# Designing a minibinder against a bacterial DUF4268 protein

Aromatic rings and charged side chains lie close together at this site on a bacterial DUF4268 domain-containing protein. A binder has to cover nonpolar surface while accommodating polar groups that otherwise interact with water.

Target: MPAGRLARRSDPHDWNRFDNYLKTHQGYLAHWERIGFLLEDALEWRFEEDWSRITIRGRLHFRGGYSIAVDKVLEVRSIRGRCEVRTKYYAYQALRTTPDEEVRRLFRYDNDHQYTREGHPDEHHKHIVDEAGQEHVIWVGRQNWPTLHKVIDELFTLALQLDGTLWQ

Starting minibinder, 69 residues: MLEHLNREYLAFALFIARVPLEVWDRYIERIRSSKNREEAEKVVDEIVEKLPEVDEEKLRKTFEEIMNQ

Predicted structure:
Amino acid sequence: MPAGRLARRSDPHDWNRFDNYLKTHQGYLAHWERIGFLLEDALEWRFEEDWSRITIRGRLHFRGGYSIAVDKVLEVRSIRGRCEVRTKYYAYQALRTTPDEEVRRLFRYDNDHQYTREGHPDEHHKHIVDEAGQEHVIWVGRQNWPTLHKVIDELFTLALQLDGTLWQ
Amino acid sequence: MLEHLNREYLAFALFIARVPLEVWDRYIERIRSSKNREEAEKVVDEIVEKLPEVDEEKLRKTFEEIMNQ
């Protein structure tokens, strides 16, 4: 096997044992709970009837009115008695509900195919909302596709910048 | 006899029921080394009894689905 498989080619989004995927996911959320940023995990995980896909949908709720809406589909395969998964579809929408109940969109990562026709090499994009409230779509590419942990980290950093009293 | 049970599906059962990660390997191995379904169900009973925040309904339903594969 090529040497790059062990050192450089690890792709957290490619085929992985399902139990390793679950342990990694739970470990990330436990980290953010321990820090006190993640307050509620309202994600629902469902196997589709033919056991070929898992859907993950719902919200993660954070301190300060922040949330991430998650919509994700994992492909499932069985190889030599092992169950493996790979992310097929993802959408992570970062939001804030203000004290006056207004929902503001902060940013979004997804792999929606609608943007691949504009000369982008692949479907991995970020949506950013500017100061005027306008949404812009930016190609990020497969090399920069974030894990959910990285999305939460980005939200945490942004929340600290926007809300200096978040931890007070 | 239950060594054939898919380890990854058992991990999913514990995950969905909110069983703490640090005890997964121990309970999975105990379930898989059980001689029959009745012994494995006693392990599930222990999980529910010892870990009060576990979602018993989800654990038992998912375990039933795994056992019926």

All structures and binding outcomes here are computed predictions rather than measurements. Each trial makes substitutions in the parent sequence, meaning the best design so far, and is compared with it.

## The binder's first two helices

Trial 1. Suppose E8W/Y9F/D25Q is present. Is predicted binding poorer?

Result: Yes, far poorer. In the parent sequence, binder Glu8 and Asp25 form salt bridges with target Arg17 and Lys23, respectively, while binder Tyr9 lies against target Phe47, Trp51 and Cys83. The variant cannot be placed reliably. Losing both acids may matter, but the three effects are inseparable here.

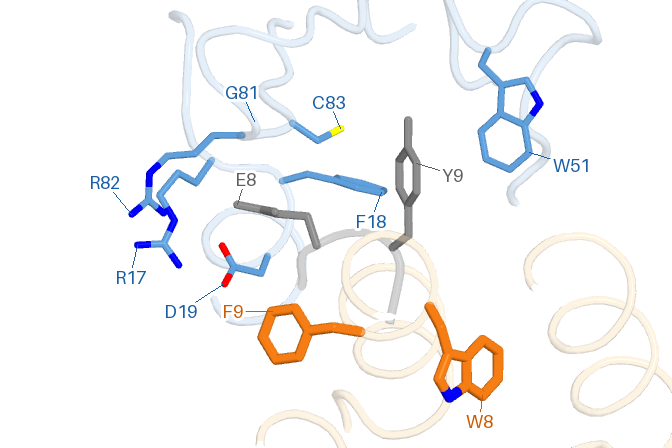
E8W/Y9F, overlaid on the earlier pose near target Arg17, Trp51 and Cys83, with old side chains gray, new ones orange and target residues blue. Throughout, dashed lines are the polar contacts of just the one model drawn; the description keeps to bonds found in a majority of the models.

Trial 2. Is F12W predicted to be beneficial, detrimental or neutral?

Result: Beneficial, and it is carried forward. From the first helix, binder Trp12 meets the same target residues as Phe12: Phe18, Leu22, Trp45 and Phe47. Its larger ring probably fills this hydrophobic patch more completely.

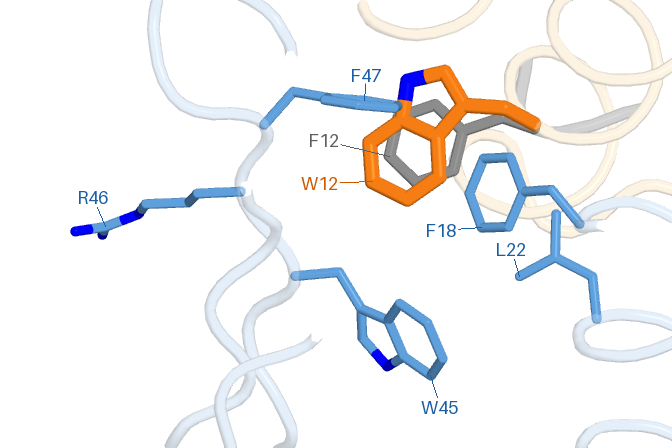
F12W among target Phe18, Leu22, Trp45 and Phe47.

Trial 3. Is the F15T variant expected to bind worse than the parent sequence?

Result: Yes, far worse. Binder Phe15, one helical turn beyond Trp12, rests against target Leu22, His25, Gln26 and Trp45. With threonine, no dependable arrangement emerges. This small side chain likely cannot cover the same surface.

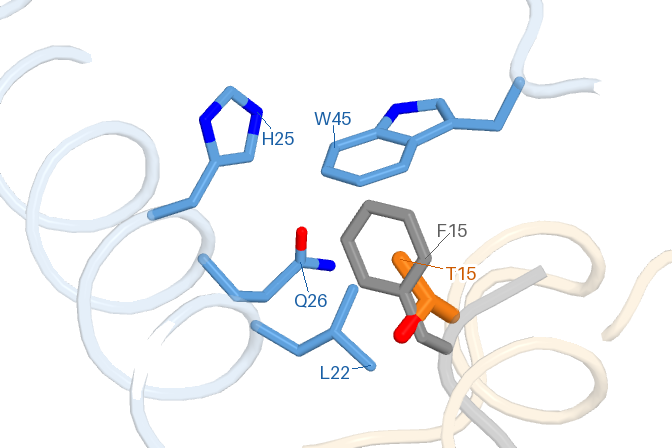
F15T beside target Leu22, His25, Gln26 and Trp45.

Trial 4. Does N6D reduce the binder's modelled hold on the target?

Result: Yes, the hold is reduced. Asn6, in a binder loop, grazes target Gly81 and Cys83, whereas aspartate brushes only Gly81. These faint contacts do not explain the loss.

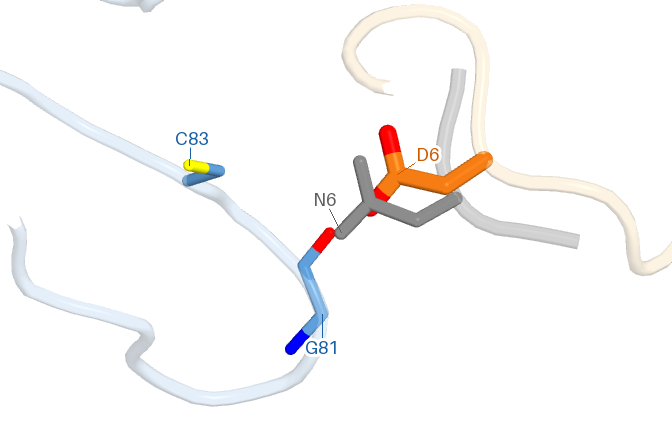
N6D near target Gly81 and Cys83.

Trial 5. Suppose the binder carries D25M. Does predicted binding suffer?

Result: Yes, greatly. Methionine cannot reproduce the salt bridge from Asp25, on the binder's second helix, to target Lys23, and the binding position becomes uncertain. That charge pair appears to help anchor the helix.

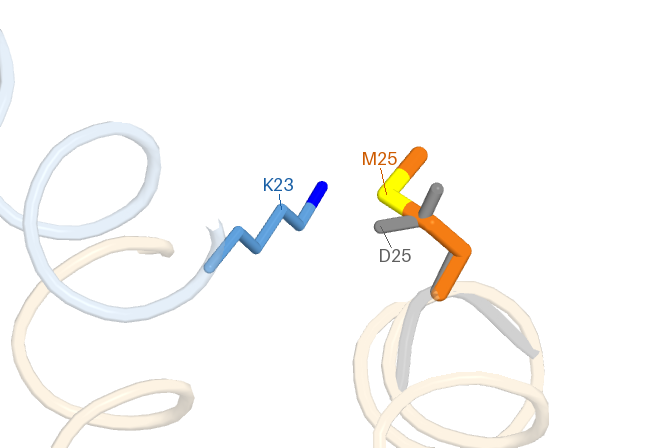
D25M, overlaid on the earlier pose beside target Lys23.

## Around the target's Asp19 and nearby loops

Trial 6. Which label fits the prediction for N6E/R7F/I16Q: beneficial, detrimental or neutral?

Result: Neutral, so the parent sequence stays. Binder Glu6 sits more firmly against target Gly81 and hydrogen-bonds to Ser78. Binder Phe7 meets target Asp19, replacing an arginine near the like-charged target Arg17. Binder Gln16 hydrogen-bonds to the backbone of target Trp45, which isoleucine only skims. Added contacts need not bring a net gain.

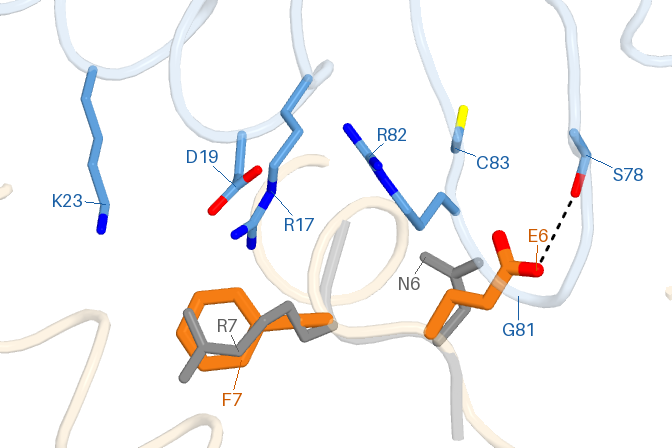
N6E/R7F with target Arg17, Asp19, Ser78 and Gly81.

Trial 7. Is A11W computed to bind worse than the parent sequence?

Result: Yes, much worse. Ala11, on the binder's first helix, sits against target Asp19. The variant has no convincing fit, suggesting too little room for tryptophan.

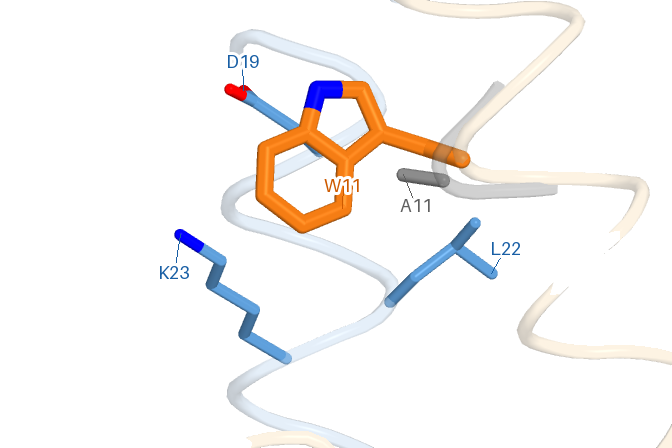
A11W near target Asp19, Leu22 and Lys23.

Trial 8. Does E8Y loosen the predicted hold?

Result: Yes, it loosens. Binder Tyr8 keeps contact with target Phe18, Asp19 and Cys83 and reaches Arg82, but loses the Arg17 salt bridge. Binder Ala11 also leaves target Asp19. These losses apparently outweigh a new hydrogen bond from binder Arg18 to the backbone of target Asp41.

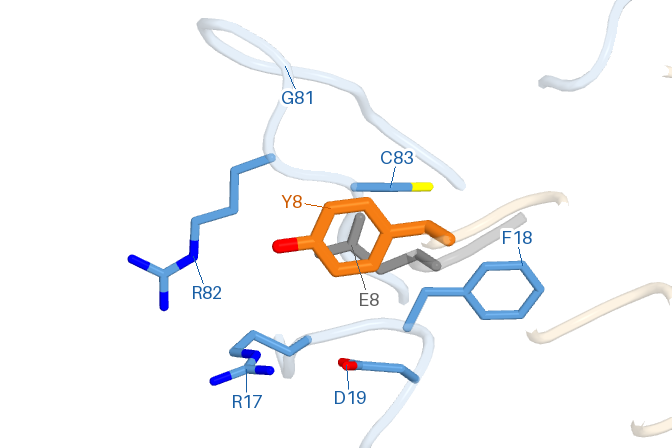
E8Y among target Arg17, Phe18, Asp19, Arg82 and Cys83.

Trial 9. Suppose E8Q/R18Q/L21M is introduced. Is the binder expected to be poorer?

Result: Yes, far poorer. It docks differently. Binder residue 8 moves from around target Arg17 to Phe47, hydrogen-bonding to its backbone. Second-helix residue 21 leaves target Lys23 for Trp51, Val76, Arg77 and Ser78. Binder loop residue 18, previously without a steady partner, skims target Arg17, Asp19, Gly81 and Arg82. No single substitution can be blamed.

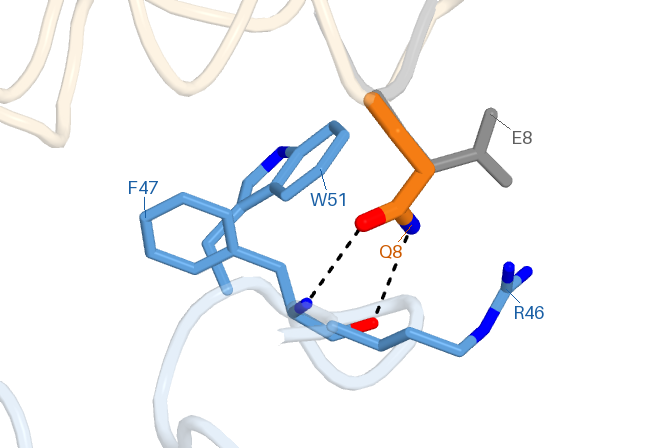
E8Q, with the old binder overlaid on the new pose near target Arg46, Phe47 and Trp51.

Trial 10. Is the predicted effect of W12F/F15Y/R18A beneficial, detrimental or neutral?

Result: Strongly detrimental. Both binder rings beside target Leu22 change, along with a loop arginine lacking steady contact, and the new placement is unreliable. Undoing F12W plausibly contributes, but the effects of the other substitutions are unresolved.

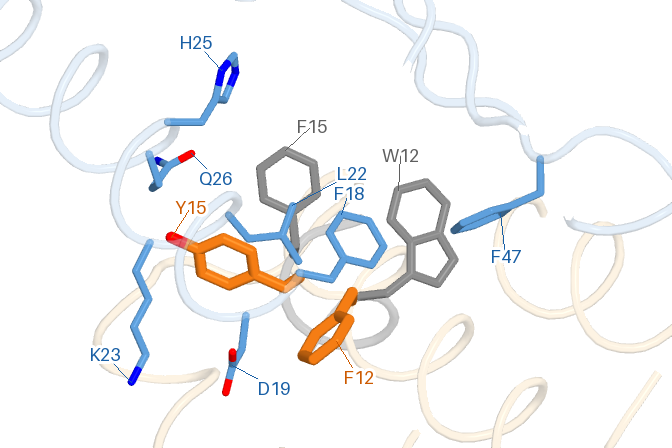
W12F/F15Y near target Phe18, Leu22, His25 and Phe47.

Trial 11. Is E8D expected to bind worse than the parent sequence?

Result: No, better, and it is kept. Binder Asp8 trades the salt bridge with target Arg17 for one with Arg82, and hydrogen-bonds to the backbones of target Asp19 and Cys83. Binder Asn6 and Arg7 also gain contact with the target's Arg82 loop. The shorter acid seems to fit more snugly, despite remaining near negatively charged Asp19.

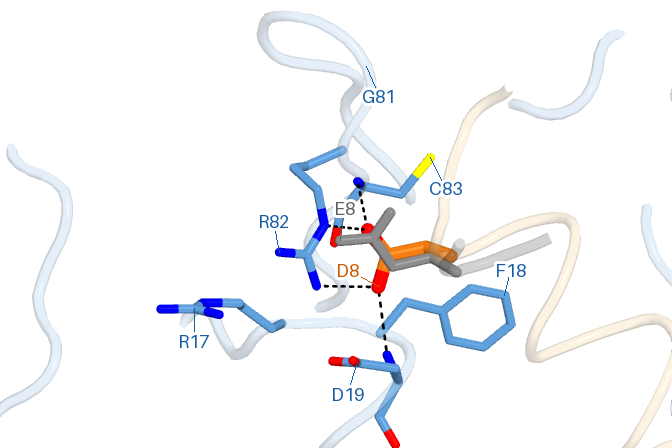
E8D among target Arg17, Asp19, Arg82 and Cys83.

## The target's aromatic surface and its rim

Trial 12. Does R7W/F15L/Q69I weaken the modelled hold?

Result: Yes, sharply. Binder Leu15 lacks phenylalanine's contact with target His25, binder Trp12 shifts from target Trp45 to Trp51, and binder Asn6 loses target Arg82. Binder Trp7 adds contact with target Asp19, while terminal residue 69 stays against target Trp51. Losing the ring at position 15 is a plausible, unisolated cause.

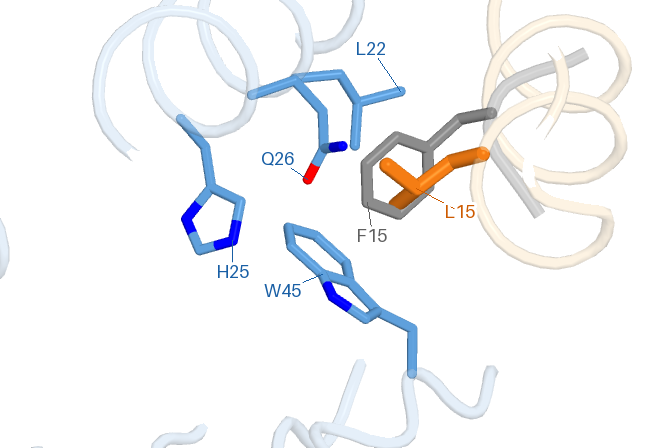
F15L beside target Leu22, His25, Gln26 and Trp45.

Trial 13. Suppose R7Y/F15L/I66V is present. Is predicted binding poorer?

Result: Yes, far poorer. Binder Leu15 again misses target His25. Binder Tyr7 meets target Asp19, but the backbone hydrogen bond to target Gly81 disappears. Binder Asn6 and Ala11 also lose contacts, while position 66, on the fourth helix, has no steady partner either way. Suspicion again falls on F15L, though both trials also replace Arg7.

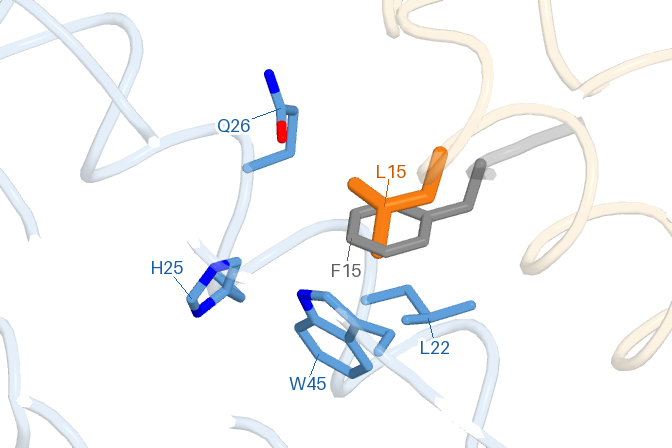
F15L with target Leu22, His25, Gln26 and Trp45.

Trial 14. Choose a predicted label for Y9L/E53G/Q69M: beneficial, detrimental or neutral?

Result: Beneficial, and all three are carried forward. On the binder's first helix, Leu9 keeps target Phe47 and gains Ile79, giving up Trp51, Cys83 and tyrosine's hydrogen bond to Ser78. Binder Met69 retains target Trp51 and hydrogen-bonds through its own backbone to target Arg80. Binder loop position 53 makes no lasting contact before or after.

Binder Asp8 gains a salt bridge with target Arg17, and binder Asn6 hydrogen-bonds to target Ile79's backbone, although Asn6 and Arg7 lose some packing against that loop. The gain may reflect this resettling, and belongs to the substitutions as a group.

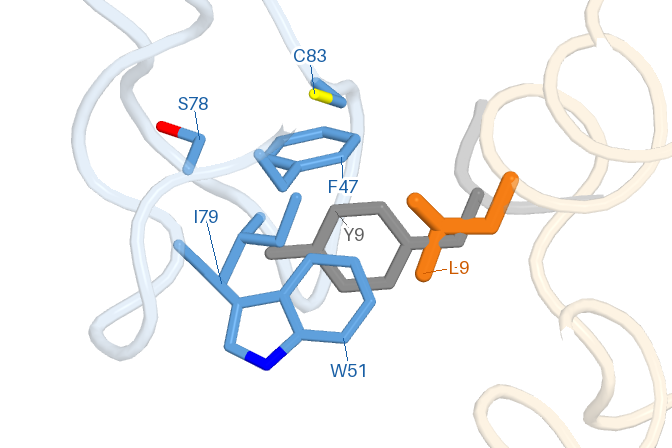
Y9L near target Phe47, Trp51, Ser78 and Ile79.

Trial 15. Is A11M/F15I/L21A modelled as worse than the parent sequence?

Result: Yes, much worse. The side chain facing target Asp19 grows, the ring against target His25 and Trp45 disappears, and the side chain against target Lys23 shrinks. No trustworthy complex emerges, and either crowding or lost coverage could contribute.

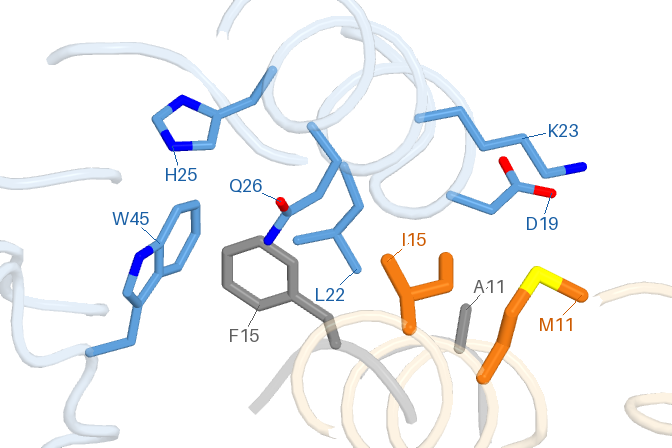
A11M/F15I near target Asp19, Leu22, His25 and Trp45.

Trial 16. Does D25E reduce the expected hold?

Result: No, it is about the same, and the parent sequence keeps Asp25. Glutamate preserves the salt bridge with target Lys23. Together with D25M, this suggests that charge matters more here than exact length.

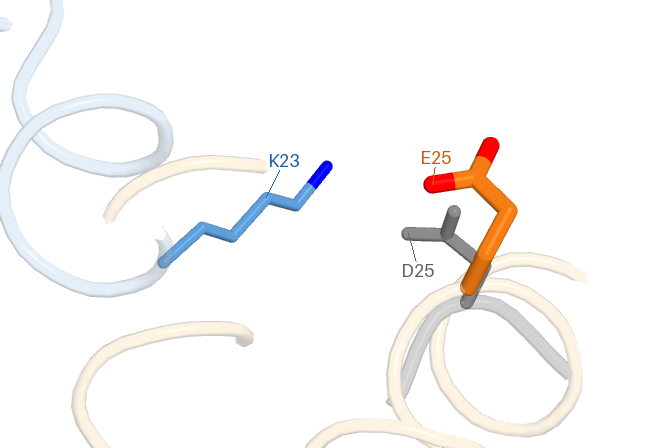
D25E beside target Lys23.

Trial 17. Suppose the binder carries L9Q/F15Y/D25E. Does computed binding decline?

Result: Yes, steeply. The variant cannot be positioned with confidence. Since D25E alone is neutral, the likelier causes are polar glutamine replacing leucine against target Phe47 and Ile79, the added hydroxyl at binder position 15, or both.

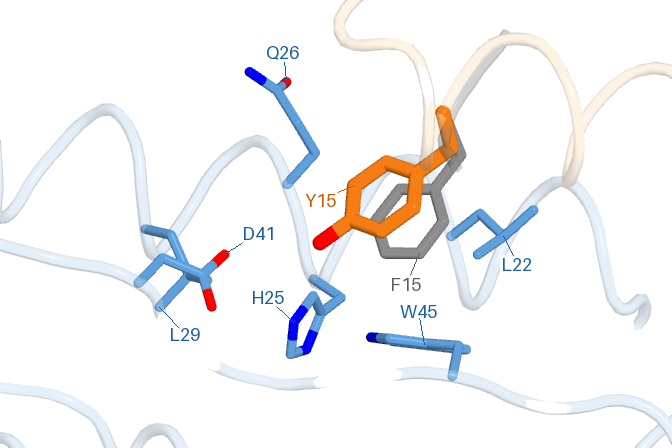
F15Y near target Leu22, His25, Leu29, Asp41 and Trp45.

## What this target wants from a binder

The best design carries E8D/Y9L/F12W/E53G/Q69M. It is predicted to bind far better than the starting design, with a confidently modelled interface.

Final sequence: MLEHLNRDLLAWALFIARVPLEVWDRYIERIRSSKNREEAEKVVDEIVEKLPGVDEEKLRKTFEEIMNM

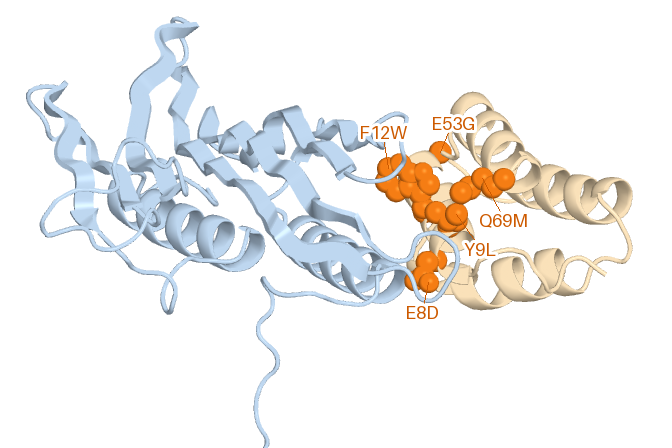
The final complex, with the target pale blue, the binder pale orange and side chains that differ from the start as orange spheres.

The predictions favor an aromatic core on the binder's first helix: tryptophan at 12 against target Phe18, Leu22, Trp45 and Phe47, and phenylalanine at 15 reaching target His25. They also favor two acids: a short aspartate at 8 near target Arg17 and Arg82, and aspartate or glutamate at 25 opposite target Lys23.

Around these, they favor a small residue at binder position 11. Binder Leu9 and Met69 are supported only in combination with Gly53. Binder Leu21 and Trp24 cover target Lys23, and binder Arg18 pairs with target Asp41, but none is tested alone.

The predictions argue against bulk at 11, removing the charge at 8 or 25, and aspartate at 6. Every variant replacing Phe15 is predicted to bind far worse, although only threonine is tested by itself.